The target is a Tox-PL-2 domain-containing protein from Cyanophyceae.

Target sequence: MDQIDQQELRQQITSIASRFGDFECEPCADAIEKFLRQQGISGKRIKLYTGSALGLYGNIFHDGLERNISTNGRHQGVIVELDGQEIVFDNIHHEGVERTKWLLNFHCSALDMGGSFHRTEITF

Starting nanobody binder, numbered sequentially along the chain: EVKLVESGGGLVQPGGSLRLSCAASGSIDRFVAIGWYRQTPGKQRDLVADINDGGLTAYGDSVKGRFTISRDNTKNTVYLQMNSLKPEDTAVYYCYGVGRELDDYWGQGTQVTVSS

Co-folded model of the target and the binder:
């Protein structure tokens, strides 16, 4: 584990994530977690939920890509610590995004009146 | 282990009413949301209604104005009041929960049949 090049690790995770596209957040996260467990590397599963899968709550919009990336109100990714920073990889951000910036990409219009995403992180 | 158990299904005439119950085996506070799906043979499950831990409710378009979802925290139960029932409402109704780790919980289902 300590012998793995951080740049090489990031490239390997990117290669795995690149096999997945829109609406494939769970299989993408599963594949990344499986790889990390096989390498003996700890990480976290990060999950988001709008609070409902109905109506406008079902849509998670990605501001930078200007499209919905979820229609069931759910999204998830994998957090890995790389060079002292928490980087999130998912089926949308194959090369990873800093954890604090990752959350800023997502919007659900049903939450505009004062709601927020439910969020959980599960260490593995 | 937390389980969701449905009850209240049955046979009813068009225009009638039924109330479904979904009881959580532990505290209902373990769920961020609880709701109801329904499924007819050969079709995908349709989300009918849900209620979150803050009391916010949402309904599918085909049931708005006819169905009401509610929760009673003292009984650890979510209710689906179904009024003005139509033959198209005939389905197996499944209670469905989203846990605190955003994990899915399914009940075993209860049959609702709307028929003359």
């Amino acid at each position: 584990m300590d012998q793995i090049d951080q740049q090489e690790l990031r490239q390997q995770i990117t290669s795995i994530a690149s096999r997945f596209g829109d609406f494939e957040c769970e299989p993408c996260a599963d594949a990344i977690e499986k790889f990390l467990r096989q390498q003996g590397i700890s990480g976290k599963r990060i999950k988001l939920y709008t609070g409902s899968a109905l109506g406008l709550y079902g849509n998670i919009f990605h501001d930078g890509l200007e499209r919905n990336i979820s229609t069931n109100g759910r999204h998830q990714g994998v957090i890995v610590e790389l060079d002292g920073q928490e980087i999130v990889f998912d089926n949308i951000h194959h090369e990873g995004v800093e954890r604090t910036k990752w959350l800023l990409n997502f919007h659900c219009s049903a939450l505009d009146m004062g709601g927020s995403f439910h969020r959980t992180e599960i260490t593995f | 282990e937390v389980k969701l158990v449905e009850s209240g299904g049955g046979l009813v005439q068009p225009g009638g009413s039924l109330r479904l119950s979904c009881a959580a085996s532990g505290s209902i506070d373990r769920f961020v949301a609880i709701g109801w799906y329904r499924q007819t043979p050969g079709k995908q499950r349709d989300l009918v209604a849900d209620i979150n831990d803050g009391g916010l409710t949402a309904y599918g378009d085909s049931v708005k104005g006819r169905f009401t979802i509610s929760r009673d925290n003292t009984k650890n139960t979510v209710y689906l009041q179904m009024n003005s029932l139509k033959p198209e409402d005939t389905a197996v109704y499944y209670c469905y929960g989203v846990g605190r780790e955003l994990d899915d919980y399914w009940g075993q289902g209860t049959q609702v049949t709307v028929s003359s």

All structures and binding effects described here are computed predictions, not measurements.

## Round 1: position 102

Q: What does L102R do in the binder's CDR3 loop?

A: The variant is predicted to bind far more weakly, so the starting design stays. Leu102 packs against the target's Lys47, Leu48, Tyr49 and Thr120, and its backbone hydrogen-bonds to target Arg74. With arginine, no reliable pose emerges. A positive charge probably fits poorly in this snug site near two basic residues.

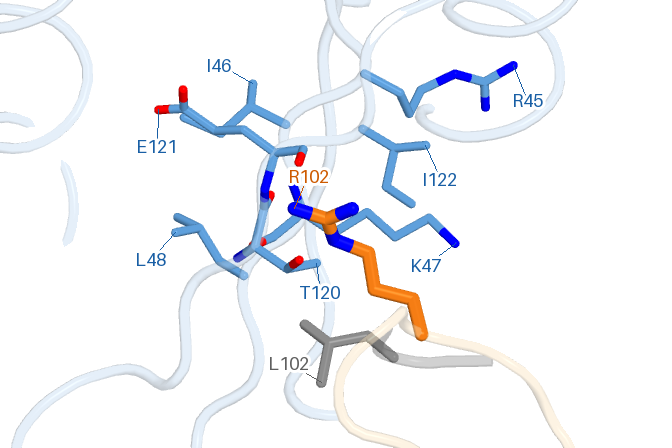
L102R is overlaid on the earlier pose near target Lys47, Leu48 and Thr120, with the old side chain gray, the new one orange and target residues blue. Only one of the repeated predictions is pictured each time, with dashes for its possible hydrogen bonds; the text goes by what most predictions agree on, which may be fewer bonds.

## Round 2: position 58

Q: How does A58P, in CDR2, fare?

A: It comes out ahead in the prediction and is carried forward. Ala58 packs only against target Leu54, whereas proline also reaches target Tyr57 in a helix. The ring's extra nonpolar surface may outweigh the packing lost between binder Asp50 and target Ser52.

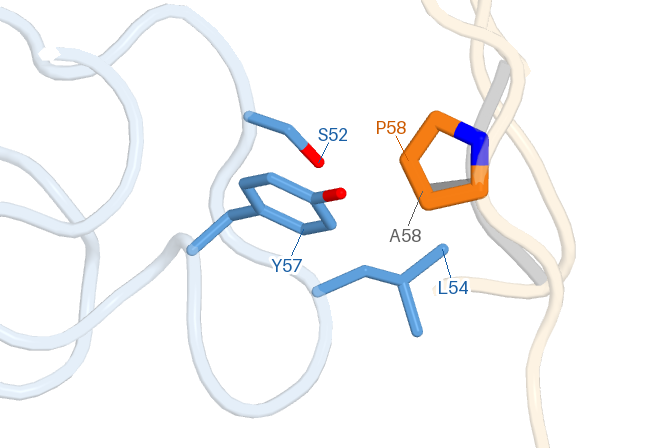
A58P is shown with target Ser52, Leu54 and Tyr57.

## Round 3: position 100

Q: What follows from the charge reversal R100E in CDR3?

A: The predicted effect is about neutral, and the edit is not kept. Both side chains only graze target Thr120, which may be why their charge matters little.

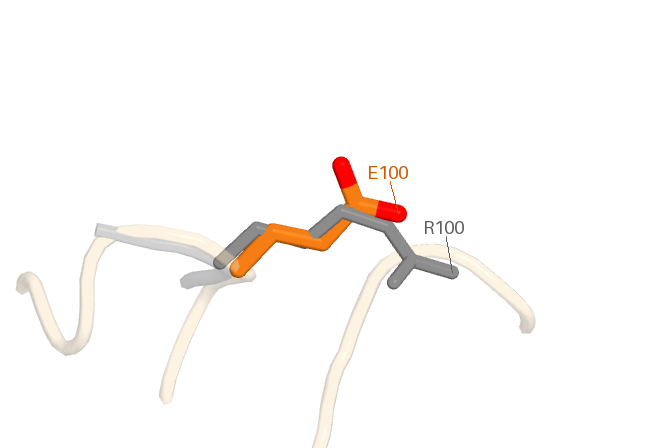
R100E is shown with no target residue close enough to draw.

## Round 4: positions 58 and 59

Q: What happens when CDR2 takes P58D and Y59W?

A: The pair falls far behind in the prediction and is dropped. Pro58 lies against target Leu54 and Tyr57, while Tyr59 only brushes Leu54. The variant has no dependable pose. Either a charge against that nonpolar patch or tryptophan's bulk could be responsible.

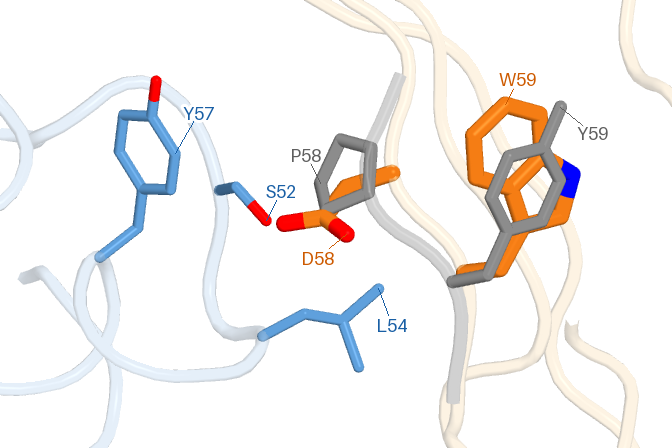
P58D and Y59W are shown with target Ser52, Leu54 and Tyr57.

## Round 5: positions 56 and 98

Q: How do L56F in CDR2 and V98I in CDR3 work together?

A: Predicted binding is much weaker, and neither is kept. Phe56 packs against target Tyr57, as leucine does. Val98 touches target Tyr49 and Arg74, but Ile98 holds only Tyr49. That loss may matter, although the edits are not tested separately.

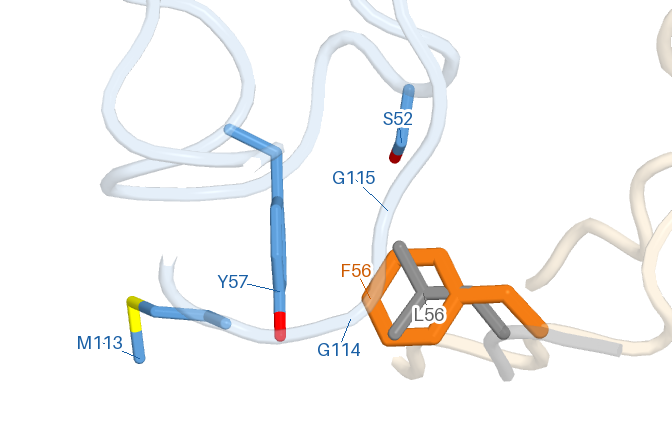
L56F is shown with target Ser52, Tyr57 and Met113.

## Round 6: positions 56 and 96

Q: What about L56I with Y96N in CDR3?

A: The prediction is essentially level, so the best design so far stands. Ile56 keeps the packing against target Tyr57. The shorter Asn96 loses tyrosine's hydrogen bond to target Arg74, while binder Asp50 regains packing against target Ser52. The Tyr96 bond seems dispensable, unless other changes offset its loss.

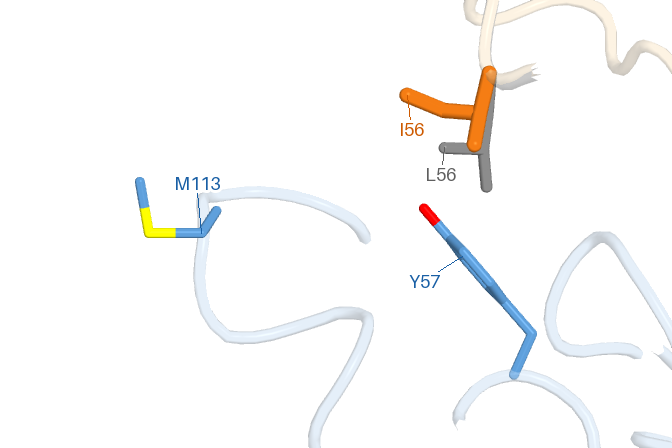
L56I is shown with target Tyr57 and Met113.

## Round 7: positions 50 and 102

Q: What comes of D50G in CDR2 with L102V?

A: The predicted effect is strongly negative, and both are discarded. Glycine has no side chain to replace Asp50's hydrogen bond to target Ser52. Valine may be too short to fill Leu102's site, which in the best design so far includes target His118. No trustworthy pose remains to show which matters more.

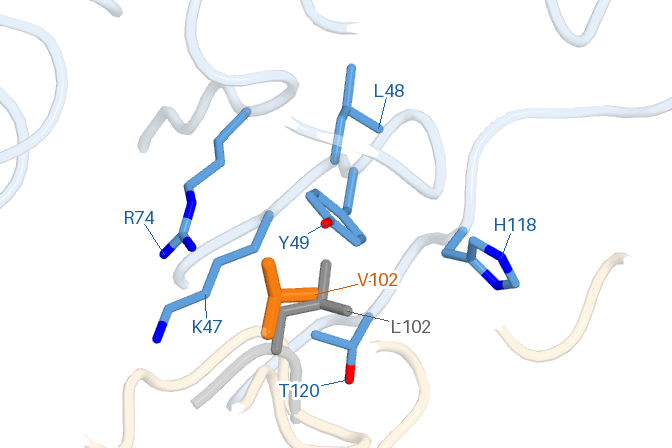
L102V is shown with target Lys47, Leu48, Tyr49, Arg74, His118 and Thr120.

## Round 8: positions 57 and 58

Q: How does CDR2 respond to T57I and P58A?

A: This variant is predicted to bind more weakly and is set aside. Binder position 57 makes no lasting contact with either side chain. Ala58 keeps target Leu54 but loses Tyr57, while binder Asp50 again packs against target Ser52. Undoing round 2 is the likely cost.

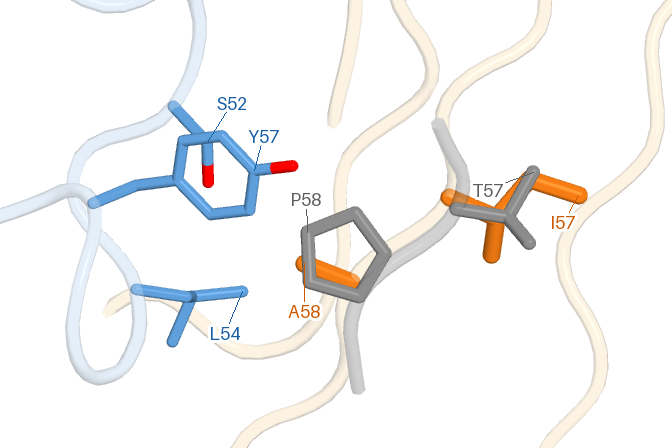
T57I and P58A are shown with target Ser52, Leu54 and Tyr57.

## Round 9: positions 98 and 102

Q: What do V98D and L102M do in CDR3?

A: They come out far behind in the prediction and are not kept. Val98 and Leu102 both pack against target Tyr49, and the variant yields no credible pose. Aspartate could be costly to bury, even near target Arg74, or flexible methionine could fit less well than leucine.

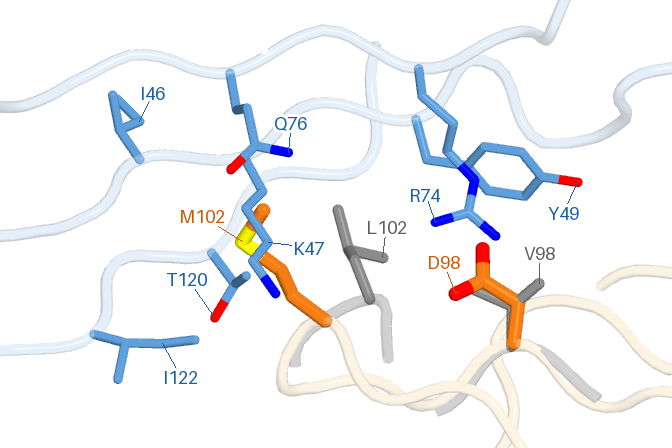
V98D and L102M are overlaid on the earlier pose near target Lys47, Tyr49, Arg74 and Thr120.

## Round 10: position 50

Q: What is the effect of D50K alone?

A: Much weaker binding is predicted, so Asp50 stays. Its short acidic side chain hydrogen-bonds to Ser52 in a target loop, whereas the lysine variant cannot be placed reliably. A long, positively charged side chain probably suits this spot poorly.

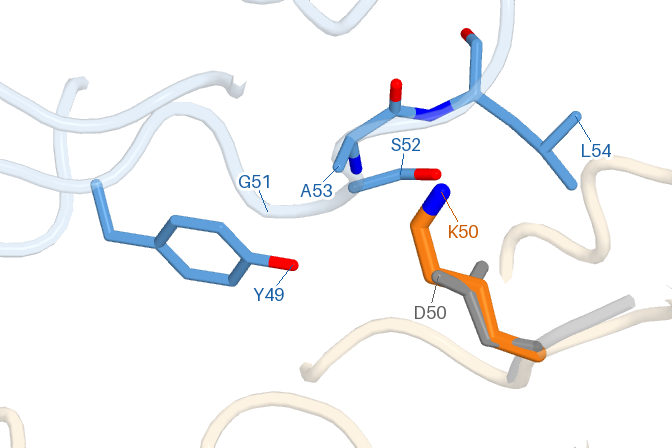
D50K is overlaid on the earlier pose near target Gly51, Ser52 and Ala53.

## Round 11: positions 52 and 53

Q: How do N52T and D53Q fare in CDR2?

A: The predicted effect is negative, and the pair is dropped. Thr52 packs against target Gly51, which Asn52 only skims. Gln53 touches target His118 but lacks Asp53's hydrogen bond to it. The added packing may not repay the lost bond.

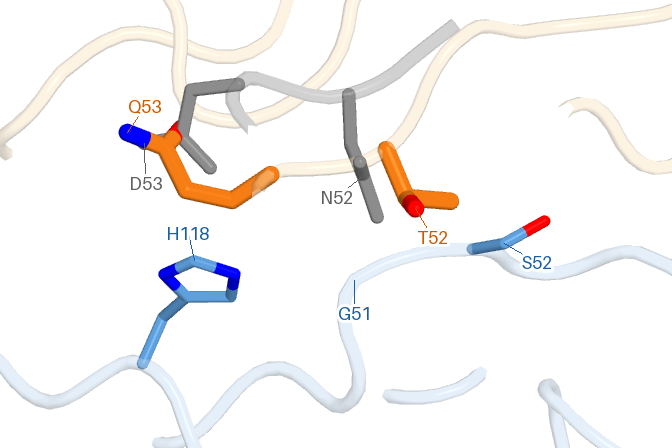
N52T and D53Q are shown with target Gly51, Ser52 and His118.

## Round 12: positions 33 and 50

Q: What happens with A33D in CDR1 plus D50T?

A: The variant is predicted to bind more tightly and becomes the best design so far. Ala33 hardly reaches target Tyr49 and Gly51, but Asp33 packs against Tyr49 and hydrogen-bonds to it. Thr50 gives up the hydrogen bond to target Ser52, so the gain plausibly comes from Asp33, a good partner for a tyrosine hydroxyl.

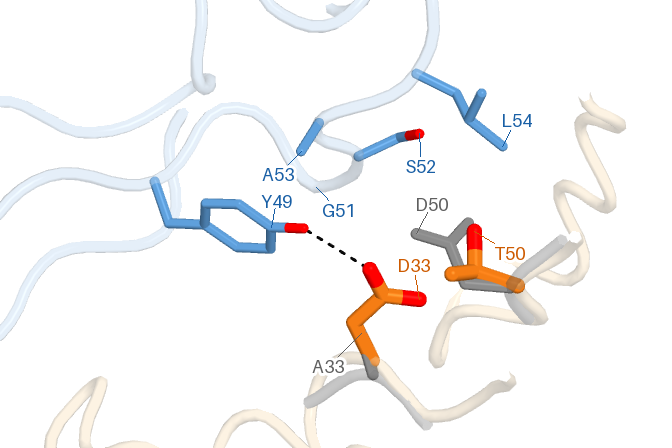
A33D and D50T are shown with target Tyr49, Gly51 and Ser52.

## Round 13: positions 50 and 100

Q: What do T50D and R100E add up to?

A: They come out ahead in the prediction, and both are carried forward. Where Thr50 only grazes target Ser52, Asp50 packs against it and restores the hydrogen bond. Glu100, like arginine, scarcely meets target Thr120. Since R100E was neutral in round 3, Asp50 is the likelier source of the gain.

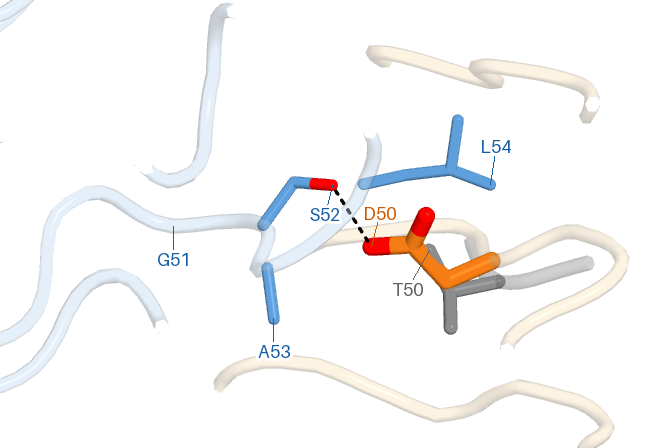
T50D is shown with target Gly51, Ser52, Ala53 and Leu54.

## Round 14: positions 33 and 57

Q: How does D33N with T57K compare?

A: The predicted effect is strongly negative, and neither is kept. Asn33 retains both contacts with target Tyr49 and gains a hydrogen bond to the backbone of target Gly51, while binder Asn52 loses its own bond there. Lys57, like threonine, makes no stable contact. This exchange hardly explains so large a drop, though the shift toward positive charge might contribute.

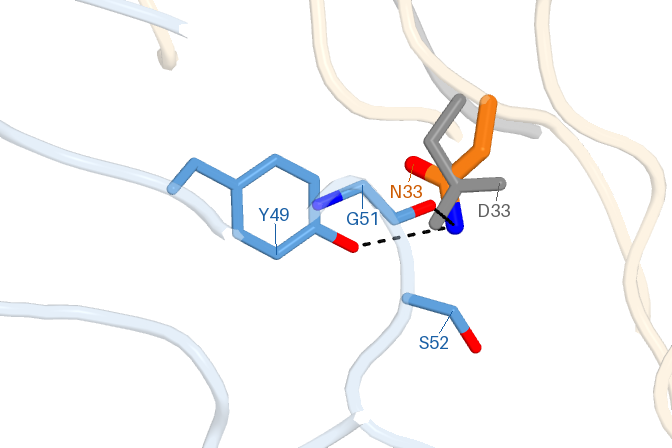
D33N is shown with target Tyr49, Gly51 and Ser52.

## Round 15: positions 33 and 57

Q: And if T57K comes with D33G?

A: This pair is also predicted to bind far more weakly and is discarded. Gly33 loses the hydrogen bond and packing with target Tyr49, and Lys57 again has no steady partner. Binder Glu101 gains contacts with target Lys47 and Ile122, apparently too little to compensate. Because this round and the previous one share T57K, position 33 cannot take all the blame with certainty.

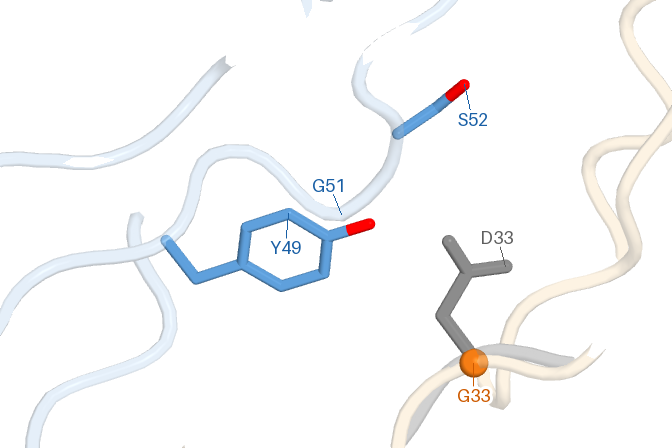
D33G is shown with target Tyr49, Gly51 and Ser52.

## Round 16: position 33

Q: What does D33Y do by itself?

A: It lands far behind in the prediction, so Asp33 stays. With tyrosine replacing the aspartate that bonds to target Tyr49, no convincing pose is found. The ring is probably too large for a space that accepts alanine or aspartate.

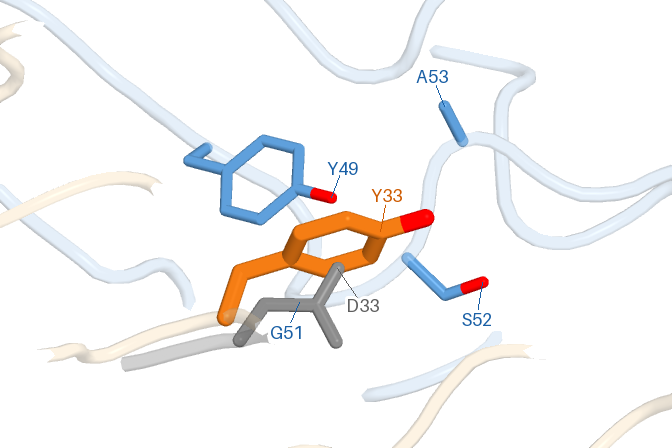
D33Y is overlaid on the earlier pose near target Tyr49, Gly51, Ser52 and Ala53.

## Round 17: positions 50 and 53

Q: What results from D50Q and D53K?

A: Predicted binding is far weaker, and both are dropped. Gln50 keeps aspartate's contacts with target Ser52 and adds a hydrogen bond to the target's Gly51 backbone, but Lys53 loses Asp53's hold on target His118. Binder Leu47, in the framework, and Pro58 lose target Ala53 and Tyr57 respectively, while binder Glu101 gains target Lys47 and Ile122. As in round 11, losing the His118 bond is a plausible cost.

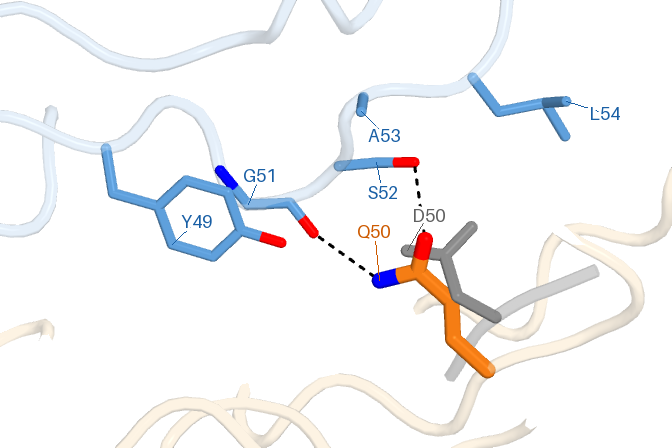
D50Q is shown with target Gly51, Ser52 and Ala53.

## Round 18: positions 56 and 102

Q: How do L56R and L102Y fare?

A: The predicted effect is heavily negative, so both leucines stay. Leu56 now packs against target Tyr57 and Met113, while Leu102 sits against the target's strands. The variant has no reliable pose. A charge at 56 or a hydroxyl at 102 could each disturb largely nonpolar packing.

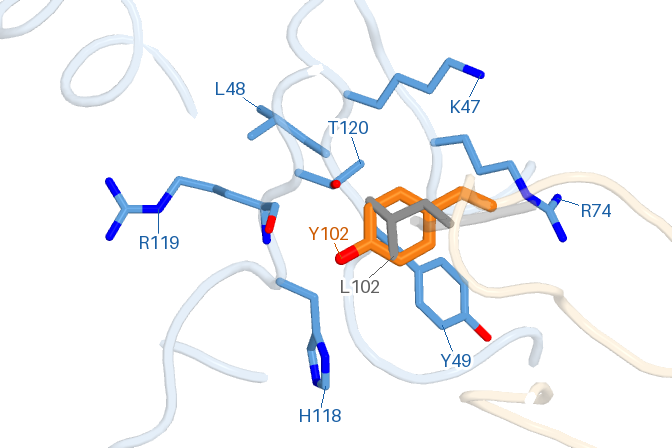
L102Y is shown with target Lys47, Tyr49, Arg74, His118 and Thr120.

## Round 19: positions 56 and 102

Q: What about L56F with L102F?

A: Predicted binding is about unchanged, and the edits are not adopted. Both phenylalanines keep the leucines' contacts, with Phe56 adding target Ser52 and Phe102 adding target Arg119. Binder Glu101 gains target Lys47 and Ile122, while binder Pro58 loses target Leu54. Both sites seem to tolerate a nonpolar ring, making V98I the likelier cause of round 5's drop.

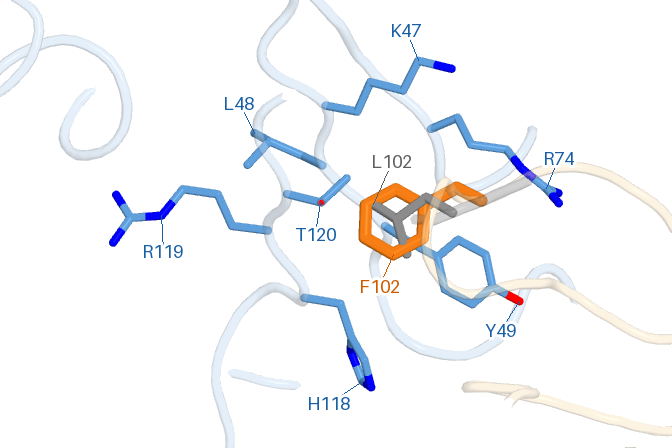
L102F is shown with target Tyr49, His118, Arg119 and Thr120.

## The best design overall

The round 13 design is best, differing from the start by A33D, A58P and R100E. It is predicted to bind far more tightly than the start, with a confidently modelled interface.

Final sequence: EVKLVESGGGLVQPGGSLRLSCAASGSIDRFVDIGWYRQTPGKQRDLVADINDGGLTPYGDSVKGRFTISRDNTKNTVYLQMNSLKPEDTAVYYCYGVGEELDDYWGQGTQVTVSS

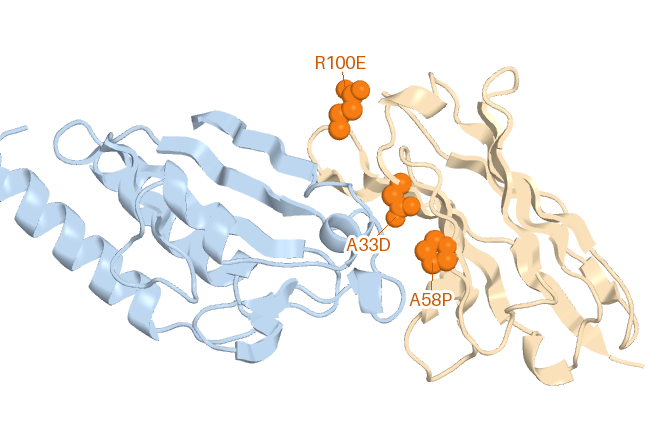
The final complex shows the target in pale blue and the binder in pale orange, with side chains that differ from the start as orange spheres.

## What this target wants

Against the target's strands, the predictions favor nonpolar binder side chains: leucine at 102, with phenylalanine tolerated, and valine at 98. Binder Val32 packs against target Tyr49 and His118, and binder Asp104 forms a salt bridge with target Arg74, though neither was varied. On the patch formed by target Leu54, Tyr57 and Met113, they favor proline at binder position 58 and a hydrophobic residue at 56.

For hydrogen bonds, they favor aspartates at binder positions 33, 50 and 53, facing target Tyr49, Ser52 and His118 respectively. Binder positions 96 and 100 appear more forgiving.

The clearest things to avoid are arginine at 102, lysine at 50 and tyrosine at 33. Lysine at 53 or 57, arginine at 56, aspartate at 58 and replacements for Val98 also look unfavorable, but were tried only alongside other edits.